The target is a DUF7673 domain-containing protein from Methylomonas, possibly a single domain of it.

Target sequence: MERFFRQIAEQDAERQTVTTVGLPALTRLAAVAERDTGQAGTVRAFLLSLYNGYRFPFNLTKLRGLDKALFDDCLAVLALDARATAKEIHHYLDNGDECFQRWAQGGAE

Starting nanobody, numbered sequentially along the chain: QVQLQESGGGLVQPGGSLRLSCAASGSISSDVVMGWYRQPPGKQREWVATISDAGIKAYADSVKGRFAISRDNAKNTVYLQMNDLKPEDTAVYYCNAFRGSRSSWGQGTQVTVSS

Folding the sequences together gives this model.
Amino acid sequence: MERFFRQIAEQDAERQTVTTVGLPALTRLAAVAERDTGQAGTVRAFLLSLYNGYRFPFNLTKLRGLDKALFDDCLAVLALDARATAKEIHHYLDNGDECFQRWAQGGAE
Amino acid sequence: QVQLQESGGGLVQPGGSLRLSCAASGSISSDVVMGWYRQPPGKQREWVATISDAGIKAYADSVKGRFAISRDNAKNTVYLQMNDLKPEDTAVYYCNAFRGSRSSWGQGTQVTVSS
Repeated sequence: MERFFRQIAEQDAERQTVTTVGLPALTRLAAVAERDTGQAGTVRAFLLSLYNGYRFPFNLTKLRGLDKALFDDCLAVLALDARATAKEIHHYLDNGDECFQRWAQGGAE
Repeated sequence: QVQLQESGGGLVQPGGSLRLSCAASGSISSDVVMGWYRQPPGKQREWVATISDAGIKAYADSVKGRFAISRDNAKNTVYLQMNDLKPEDTAVYYCNAFRGSRSSWGQGTQVTVSS
């Protein structure tokens, strides 16, 4: 019983930590994804793969081309998505459906 | 680095509203993601809301629908409109600016929600 409650408290602390770090990181990556330069294509493809991995497969080795700050934000967003798992990735953003659909459509054209 | 100064805190009854402002000493119009965090008494600092330089927003579930973040890049200012305030919203509210890998923090403004 005490070990079980301690494990629950530790899991809640992890979810709070990854959410606190991951949501600002997601917001920064989304801002980069709106741009049409340099590393924006890789960031957009990374976010789209979390949105729908079947439609948007992502080659993880493309992360090698990111500046450290963007790479760290990608790691934080992966932790948010995988360790908190509270929502679909686009639902964390206000108007996230619109943003991700725009990236999915504009990137093909 | 950007210097940040919060204002607008105070004492308010439950159900009331406050608008927090955060004035920045430099431009926030590009590459700067702005946010609000809060530290309740005796607890760790927790994230409240974030707004990108493109206007993309995210909110903590505990405040979604009640709080609204916005920015005025011409005035180098970010705002937090807080509606339907509850006792659990009592905290020191901190403004945060993130550029590159660096954070800048304000000194905080006290918000107290008490009947």

All structures and binding outcomes here come from computed predictions, not from measurements.

The first candidate combines D31T in CDR1 with F98I in CDR3. The binder's D31 forms a salt bridge with target R35, and its F98 lies against target R28. The pair is predicted to impair binding. I98 still reaches R28, but T31 finds no steady partner. Losing the charge pair is a plausible cause, though the smaller side chain at 98 may contribute.

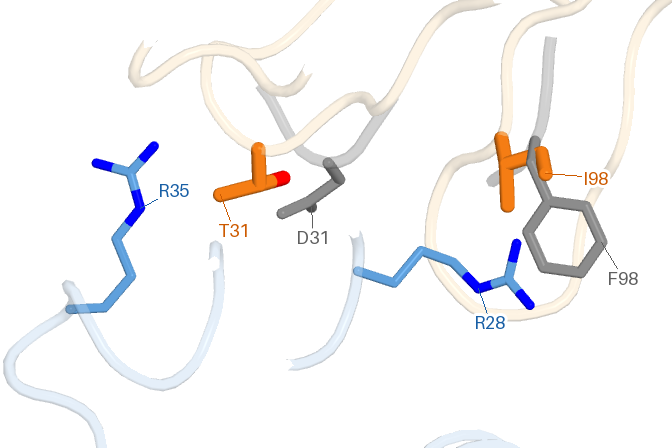
F98I and D31T near target R28 and R35, with old side chains in gray, new ones in orange and target residues in blue. Each close-up shows one of several predicted models, with close polar atoms joined by dashes; the discussion ignores those that don't recur across predictions.

Again from the starting design come K57R and F98Y. K57, in CDR2, makes a backbone-to-backbone hydrogen bond with target D94, while F98 rests on target R28. Predicted binding is improved, and this becomes the running best. R57 keeps the backbone bond and adds a salt bridge to D94, Y98 stays on R28, and framework W47 loses touch with target T20. The new charge pair may help, but its effect cannot be separated from the tyrosine's.

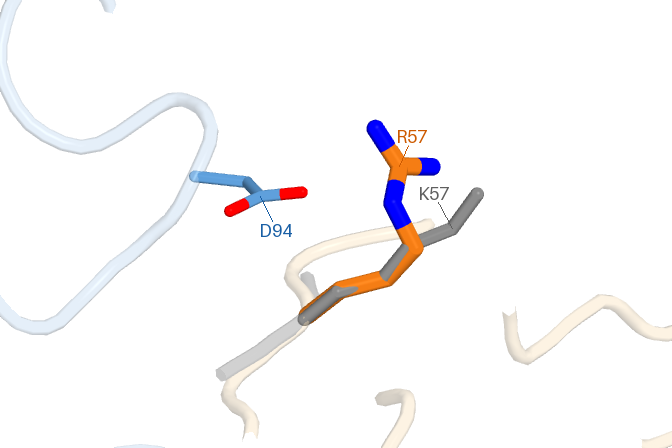
K57R beside target D94.

The next replacements are D31V and I56T. D31 lies along target R35 and pairs with its charge, and I56 in CDR2 nestles against target A30, E34 and L93. This candidate is expected to be a much weaker binder. V31 has no lasting contact, T56 retains only L93, and binder S52 leaves target A31. Binder V33 and T50 make new contacts around target P24 and T27, but these apparently cannot offset losing both a salt bridge and hydrophobic packing.

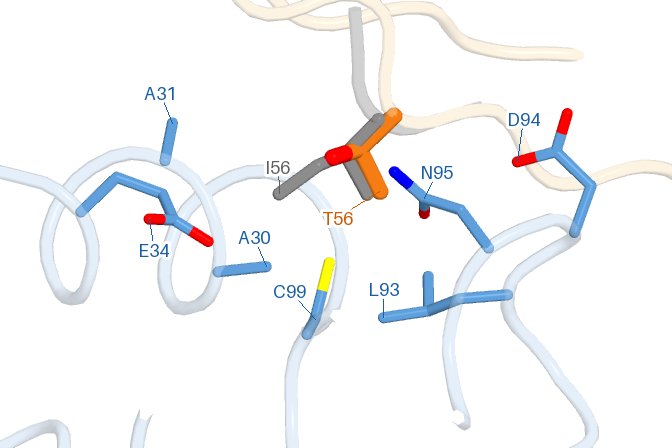
I56T among target A30, A31, E34, L93, D94, N95 and C99.

T50S trims a methyl group from a CDR2 residue resting on target T27, and S101G removes a CDR3 side chain that only grazes target A69. The calculation favors the pair, and both are carried into the running best. S50 still sits on T27 and G101 remains marginal, so the contacts do not explain the gain.

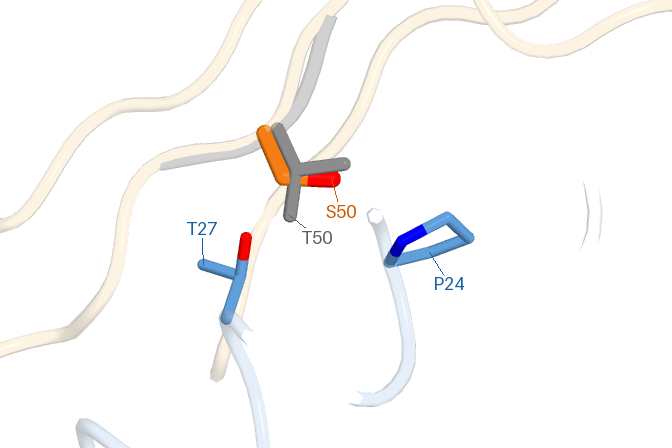
T50S next to target P24 and T27.

D31M and Y98I replace the binder's acidic partner for target R35 and the ring lying on target R28. By the model, this candidate is far less likely to bind. I98 maintains contact with R28, whereas M31 settles on nothing. Methionine has reach but no charge to offer an arginine, which probably matters, although the loss of the ring is again mixed in.

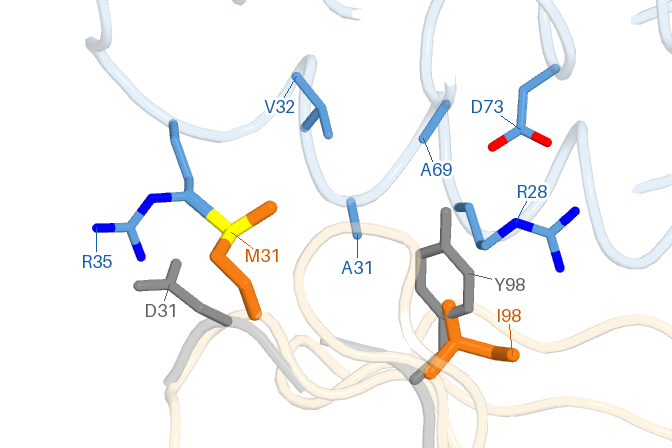
Y98I and D31M with target R28, A31, V32, R35, A69 and D73.

V33H in CDR1 and Y98V change two residues that both lean on target R28. Predicted binding is essentially unchanged, so the running best stands. Both new side chains still meet R28. Binder A54 takes over from S52 at target A31, and binder I56 loses target E34 and C99. A ring at 98 therefore seems dispensable, at least with histidine at 33, which points toward D31 as the costlier loss in the Y98I and F98I candidates.

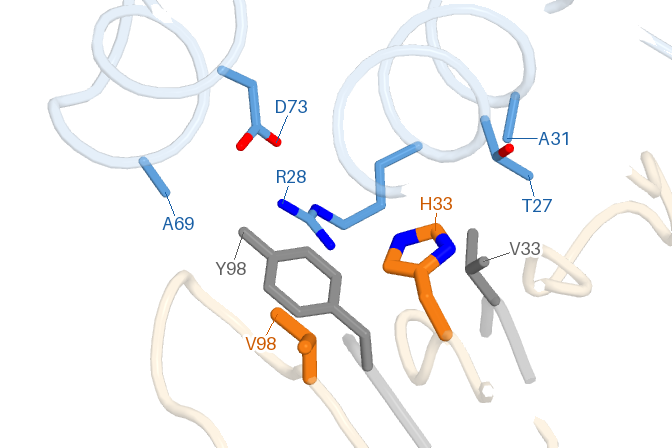
V33H and Y98V with target T27, R28, A31, A69 and D73.

In CDR2, S52A and A54Y alter residues that touch target A31 and E34, respectively. The calculation shows no clear preference, and neither is kept. A52 makes only glancing contact, while Y54 spreads across target A31, E34 and R35. Binder D31 and D53 both lose their salt bridges to R35, which instead gains a hydrogen bond involving the backbone at binder S30. The tyrosine's broad packing may make up for the missing charge pairs.

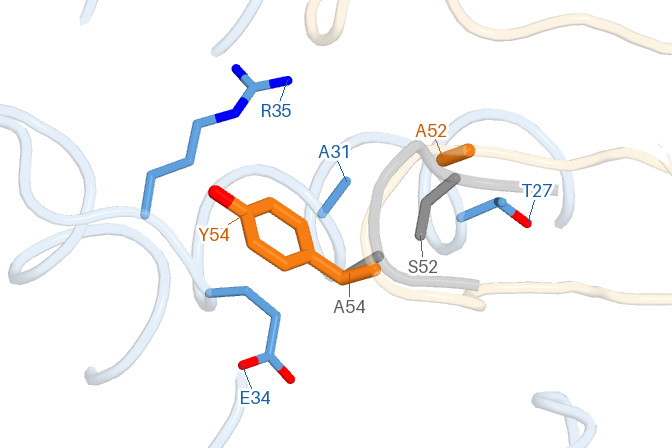
A54Y and S52A against target T27, A31, E34 and R35.

G55Y puts a ring on a CDR2 glycine that just brushes target N95, and Y98R replaces the tyrosine on target R28. The pair is predicted to impair binding severely. The model finds no reliable placement for the nanobody, so there are no new contacts to read. An arginine facing R28 could be repelled, and the loop may need glycine's flexibility at 55, but both ideas are conjecture.

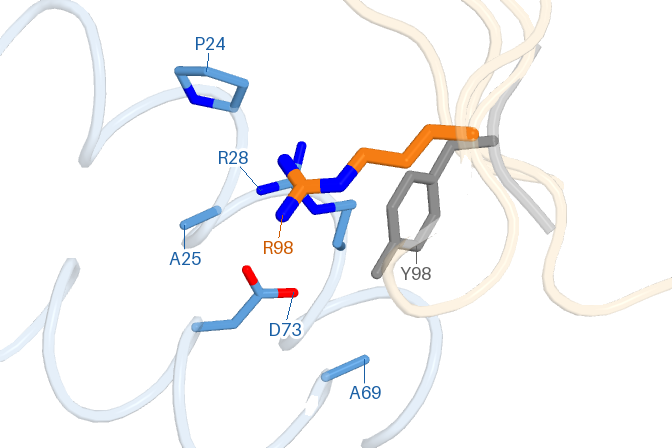
Y98R, laid onto the earlier design's pose, with target P24, A25, R28, A69 and D73.

D53E lengthens a CDR2 acid that pairs with target R35, and I56V shortens the side chain tucked against target A30, E34, L93 and C99. Predicted binding is reduced. E53 has no stable partner, and V56 gives up E34. The salt bridges from binder D31 to target R35 and from framework D61 to target K87 also disappear, despite new hydrogen bonds at binder S30 and G55. Keeping the charge at 53 seems insufficient when its reach changes.

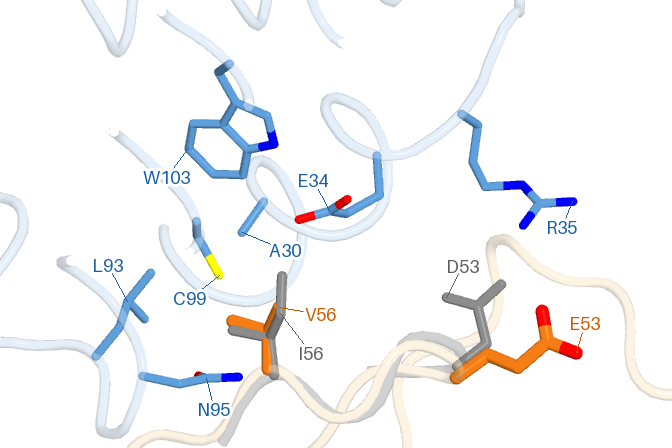
I56V and D53E with target A30, E34, R35, L93, N95, C99 and W103.

Another candidate joins V33I, at a residue touching target R28, with A58D, at a CDR2 residue lightly skirting target T27, Y92 and L93. It is strongly disfavored by the calculation, and no dependable complex emerges. Since position 33 accommodated histidine, extra size there is a less persuasive explanation than a charge pushed toward a largely nonpolar patch at 58, though neither replacement is tested alone.

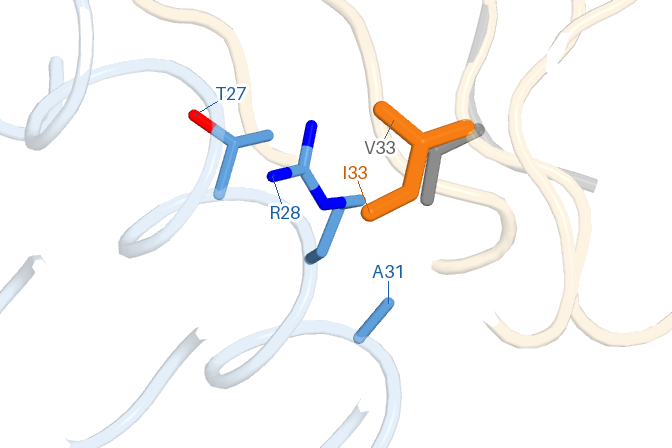
V33I, laid onto the earlier design's pose, near target T27, R28 and A31.

I51L changes a CDR2 residue at the fringe of target T27, and R57N changes the one whose backbone bonds to target D94. The result is expected to be a weaker binder. L51 has no consistent contact, while N57 keeps the backbone bond and lies against D94. Losing a positive charge near that acid could matter, although R57's salt bridge is not evident in the running best. Leucine might also disturb the loop's support.

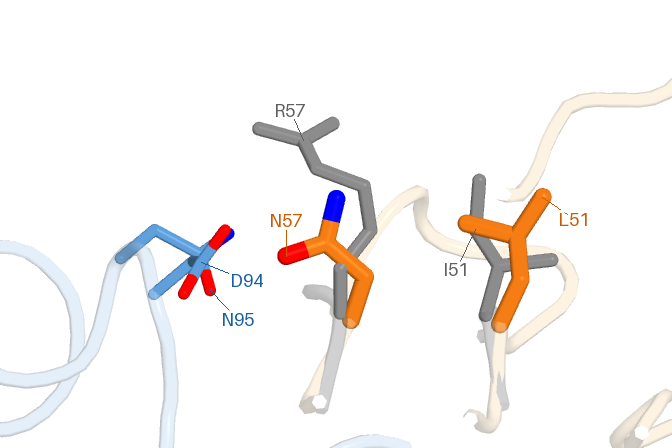
R57N and I51L near target D94 and N95.

With S50G and Y98L, the binder residues resting on target T27 and R28 both become smaller. Predicted binding drops sharply, and the model cannot dock the nanobody with confidence. Valine was tolerated at 98 alongside H33, so losing the ring need not be the whole explanation. Glycine may leave a gap over T27 or loosen its own strand.

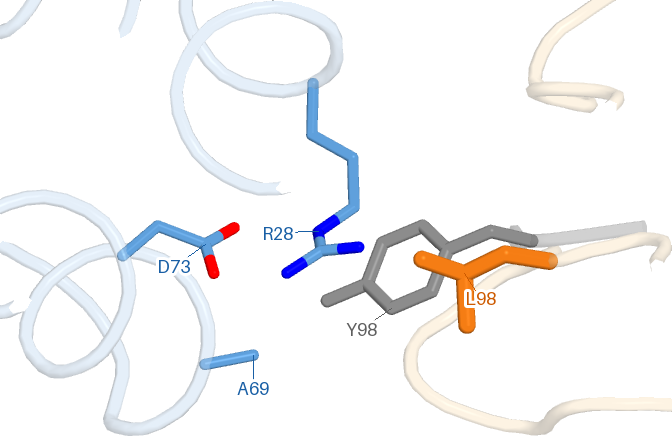
Y98L with target R28, A69 and D73.

S50Q enlarges the serine on target T27, while D53E again extends the aspartate paired with target R35. This candidate is less likely to bind, by the model. Q50 reaches target P24 as well as T27, and binder G55 gains a backbone hydrogen bond to target N95, but E53 once more lacks a steady partner. That recurring loss suggests the shorter acid fits R35 better.

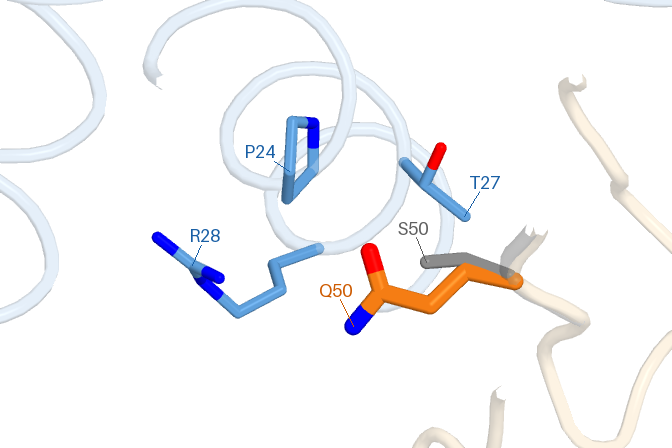
S50Q over target P24, T27 and R28.

V32W replaces a CDR1 residue that scarcely meets target R35, and A54S adds a hydroxyl to the alanine against target E34. Together they are predicted to improve binding, and both enter the running best. W32 makes no steady contact with the target, and S54 only skims E34. The contacts leave this gain unexplained, though an effect on the binder's own loop conformation is possible.

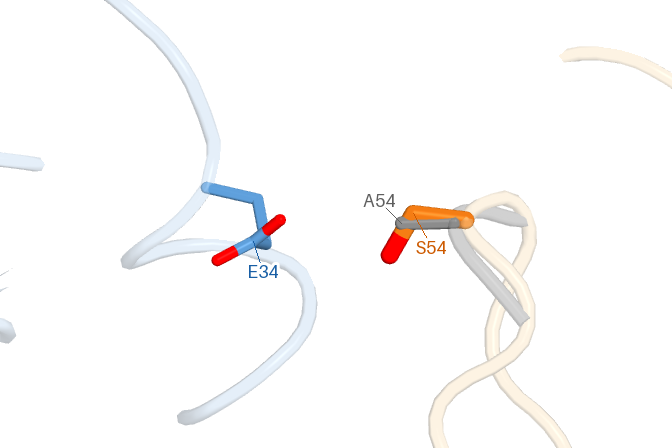
A54S beside target E34.

S50F and S54Y install rings in place of the serine on target T27 and the serine skimming target E34. Predicted binding is about the same, and the running best is retained. The pose shifts, with F50 covering target L23, P24 and T27, and Y54 covering target A31, E34 and R35. Binder D31 switches its salt bridge from R35 to target R28, and binder V33 picks up P24 as W47 loses it. The added packing appears to buy a different arrangement of similar merit.

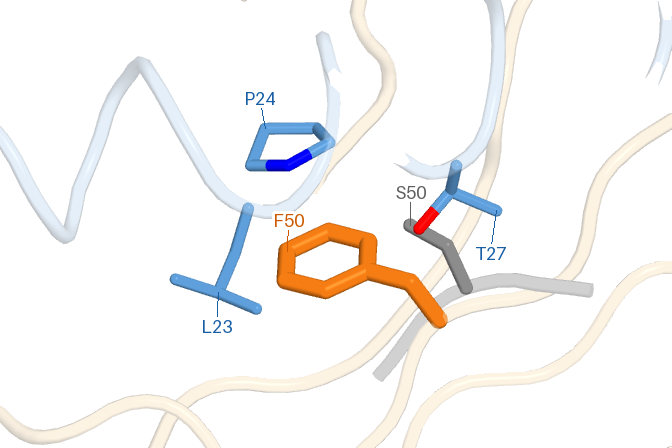
S50F against target L23, P24 and T27.

S52Y and Y59W enlarge CDR2 residues that sit against target A31 and D94, respectively. The calculation disfavors this candidate heavily and yields no trustworthy pose. A serine lying close against a helix may have little room to grow into a tyrosine, but the tryptophan could equally be responsible.

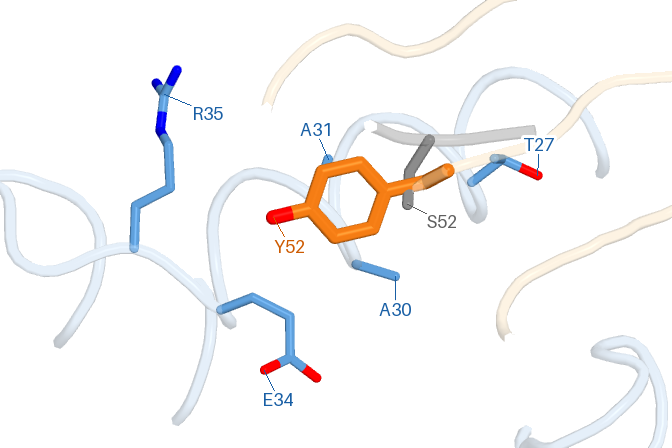
S52Y with target T27, A30, A31, E34 and R35.

D53Y and S54I replace an acid paired with target R35 and the neighboring serine at the edge of target E34. A much weaker binder is expected. I54 lies against E34, but Y53 has no steady contact, and binder D31 also lets go of R35. A new backbone hydrogen bond between binder S30 and R35 apparently cannot compensate. Unlike tyrosine at 54, tyrosine at 53 supplies no packing in exchange for the lost salt bridges.

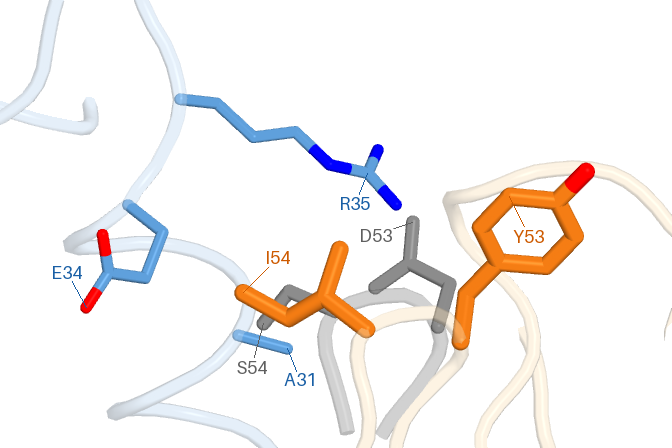
D53Y and S54I near target A31, E34 and R35.

The best design overall carries V32W, T50S, A54S, K57R, F98Y and S101G. It is predicted to bind far better than the starting nanobody, and its modelled interface is confident.

Final sequence: QVQLQESGGGLVQPGGSLRLSCAASGSISSDWVMGWYRQPPGKQREWVASISDSGIRAYADSVKGRFAISRDNAKNTVYLQMNDLKPEDTAVYYCNAYRGGRSSWGQGTQVTVSS

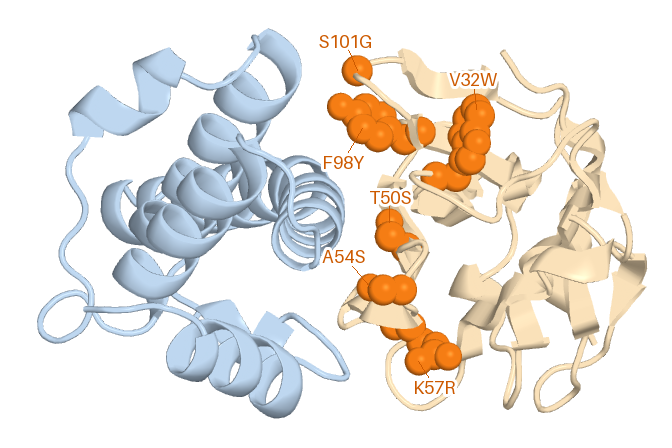
The final complex, with the target in pale blue, the binder in pale orange and side chains that differ from the start as orange spheres.

For this target, the predictions favor aspartates at binder positions 31 and 53, both paired with target R35. Every candidate replacing either one is disfavored, even with glutamate at 53, although each also carries a second replacement. Where these salt bridges are lost without a predicted penalty, a tyrosine at 54 covers R35 instead.

CDR2 carries much of the remaining interface. The predictions favor isoleucine at 56, filling the patch formed by target A30, E34, L93 and C99, and serines at 50 and 52 against target T27 and A31. Position 50 can also take phenylalanine in a shifted pose, without predicted gain. Arginine is preferred at 57, where the backbone bonds to target D94, with Y59 packing alongside. Binder V33 and Y98 cover target R28, where other uncharged side chains can serve. In the framework, W47 rests on target L23 and P24, and D61 pairs with target K87 despite the like charge of binder K64 nearby. W32, S54 and G101 belong to favored pairs, but have no clear role in the contacts.

The predictions argue against stripping the acids from around R35 or shrinking I56. More tentatively, because the pairs cannot be disentangled, they discourage glycine at 50, larger rings at 52, 55 or 59, an acid at 58 and a positive charge at 98 facing target R28.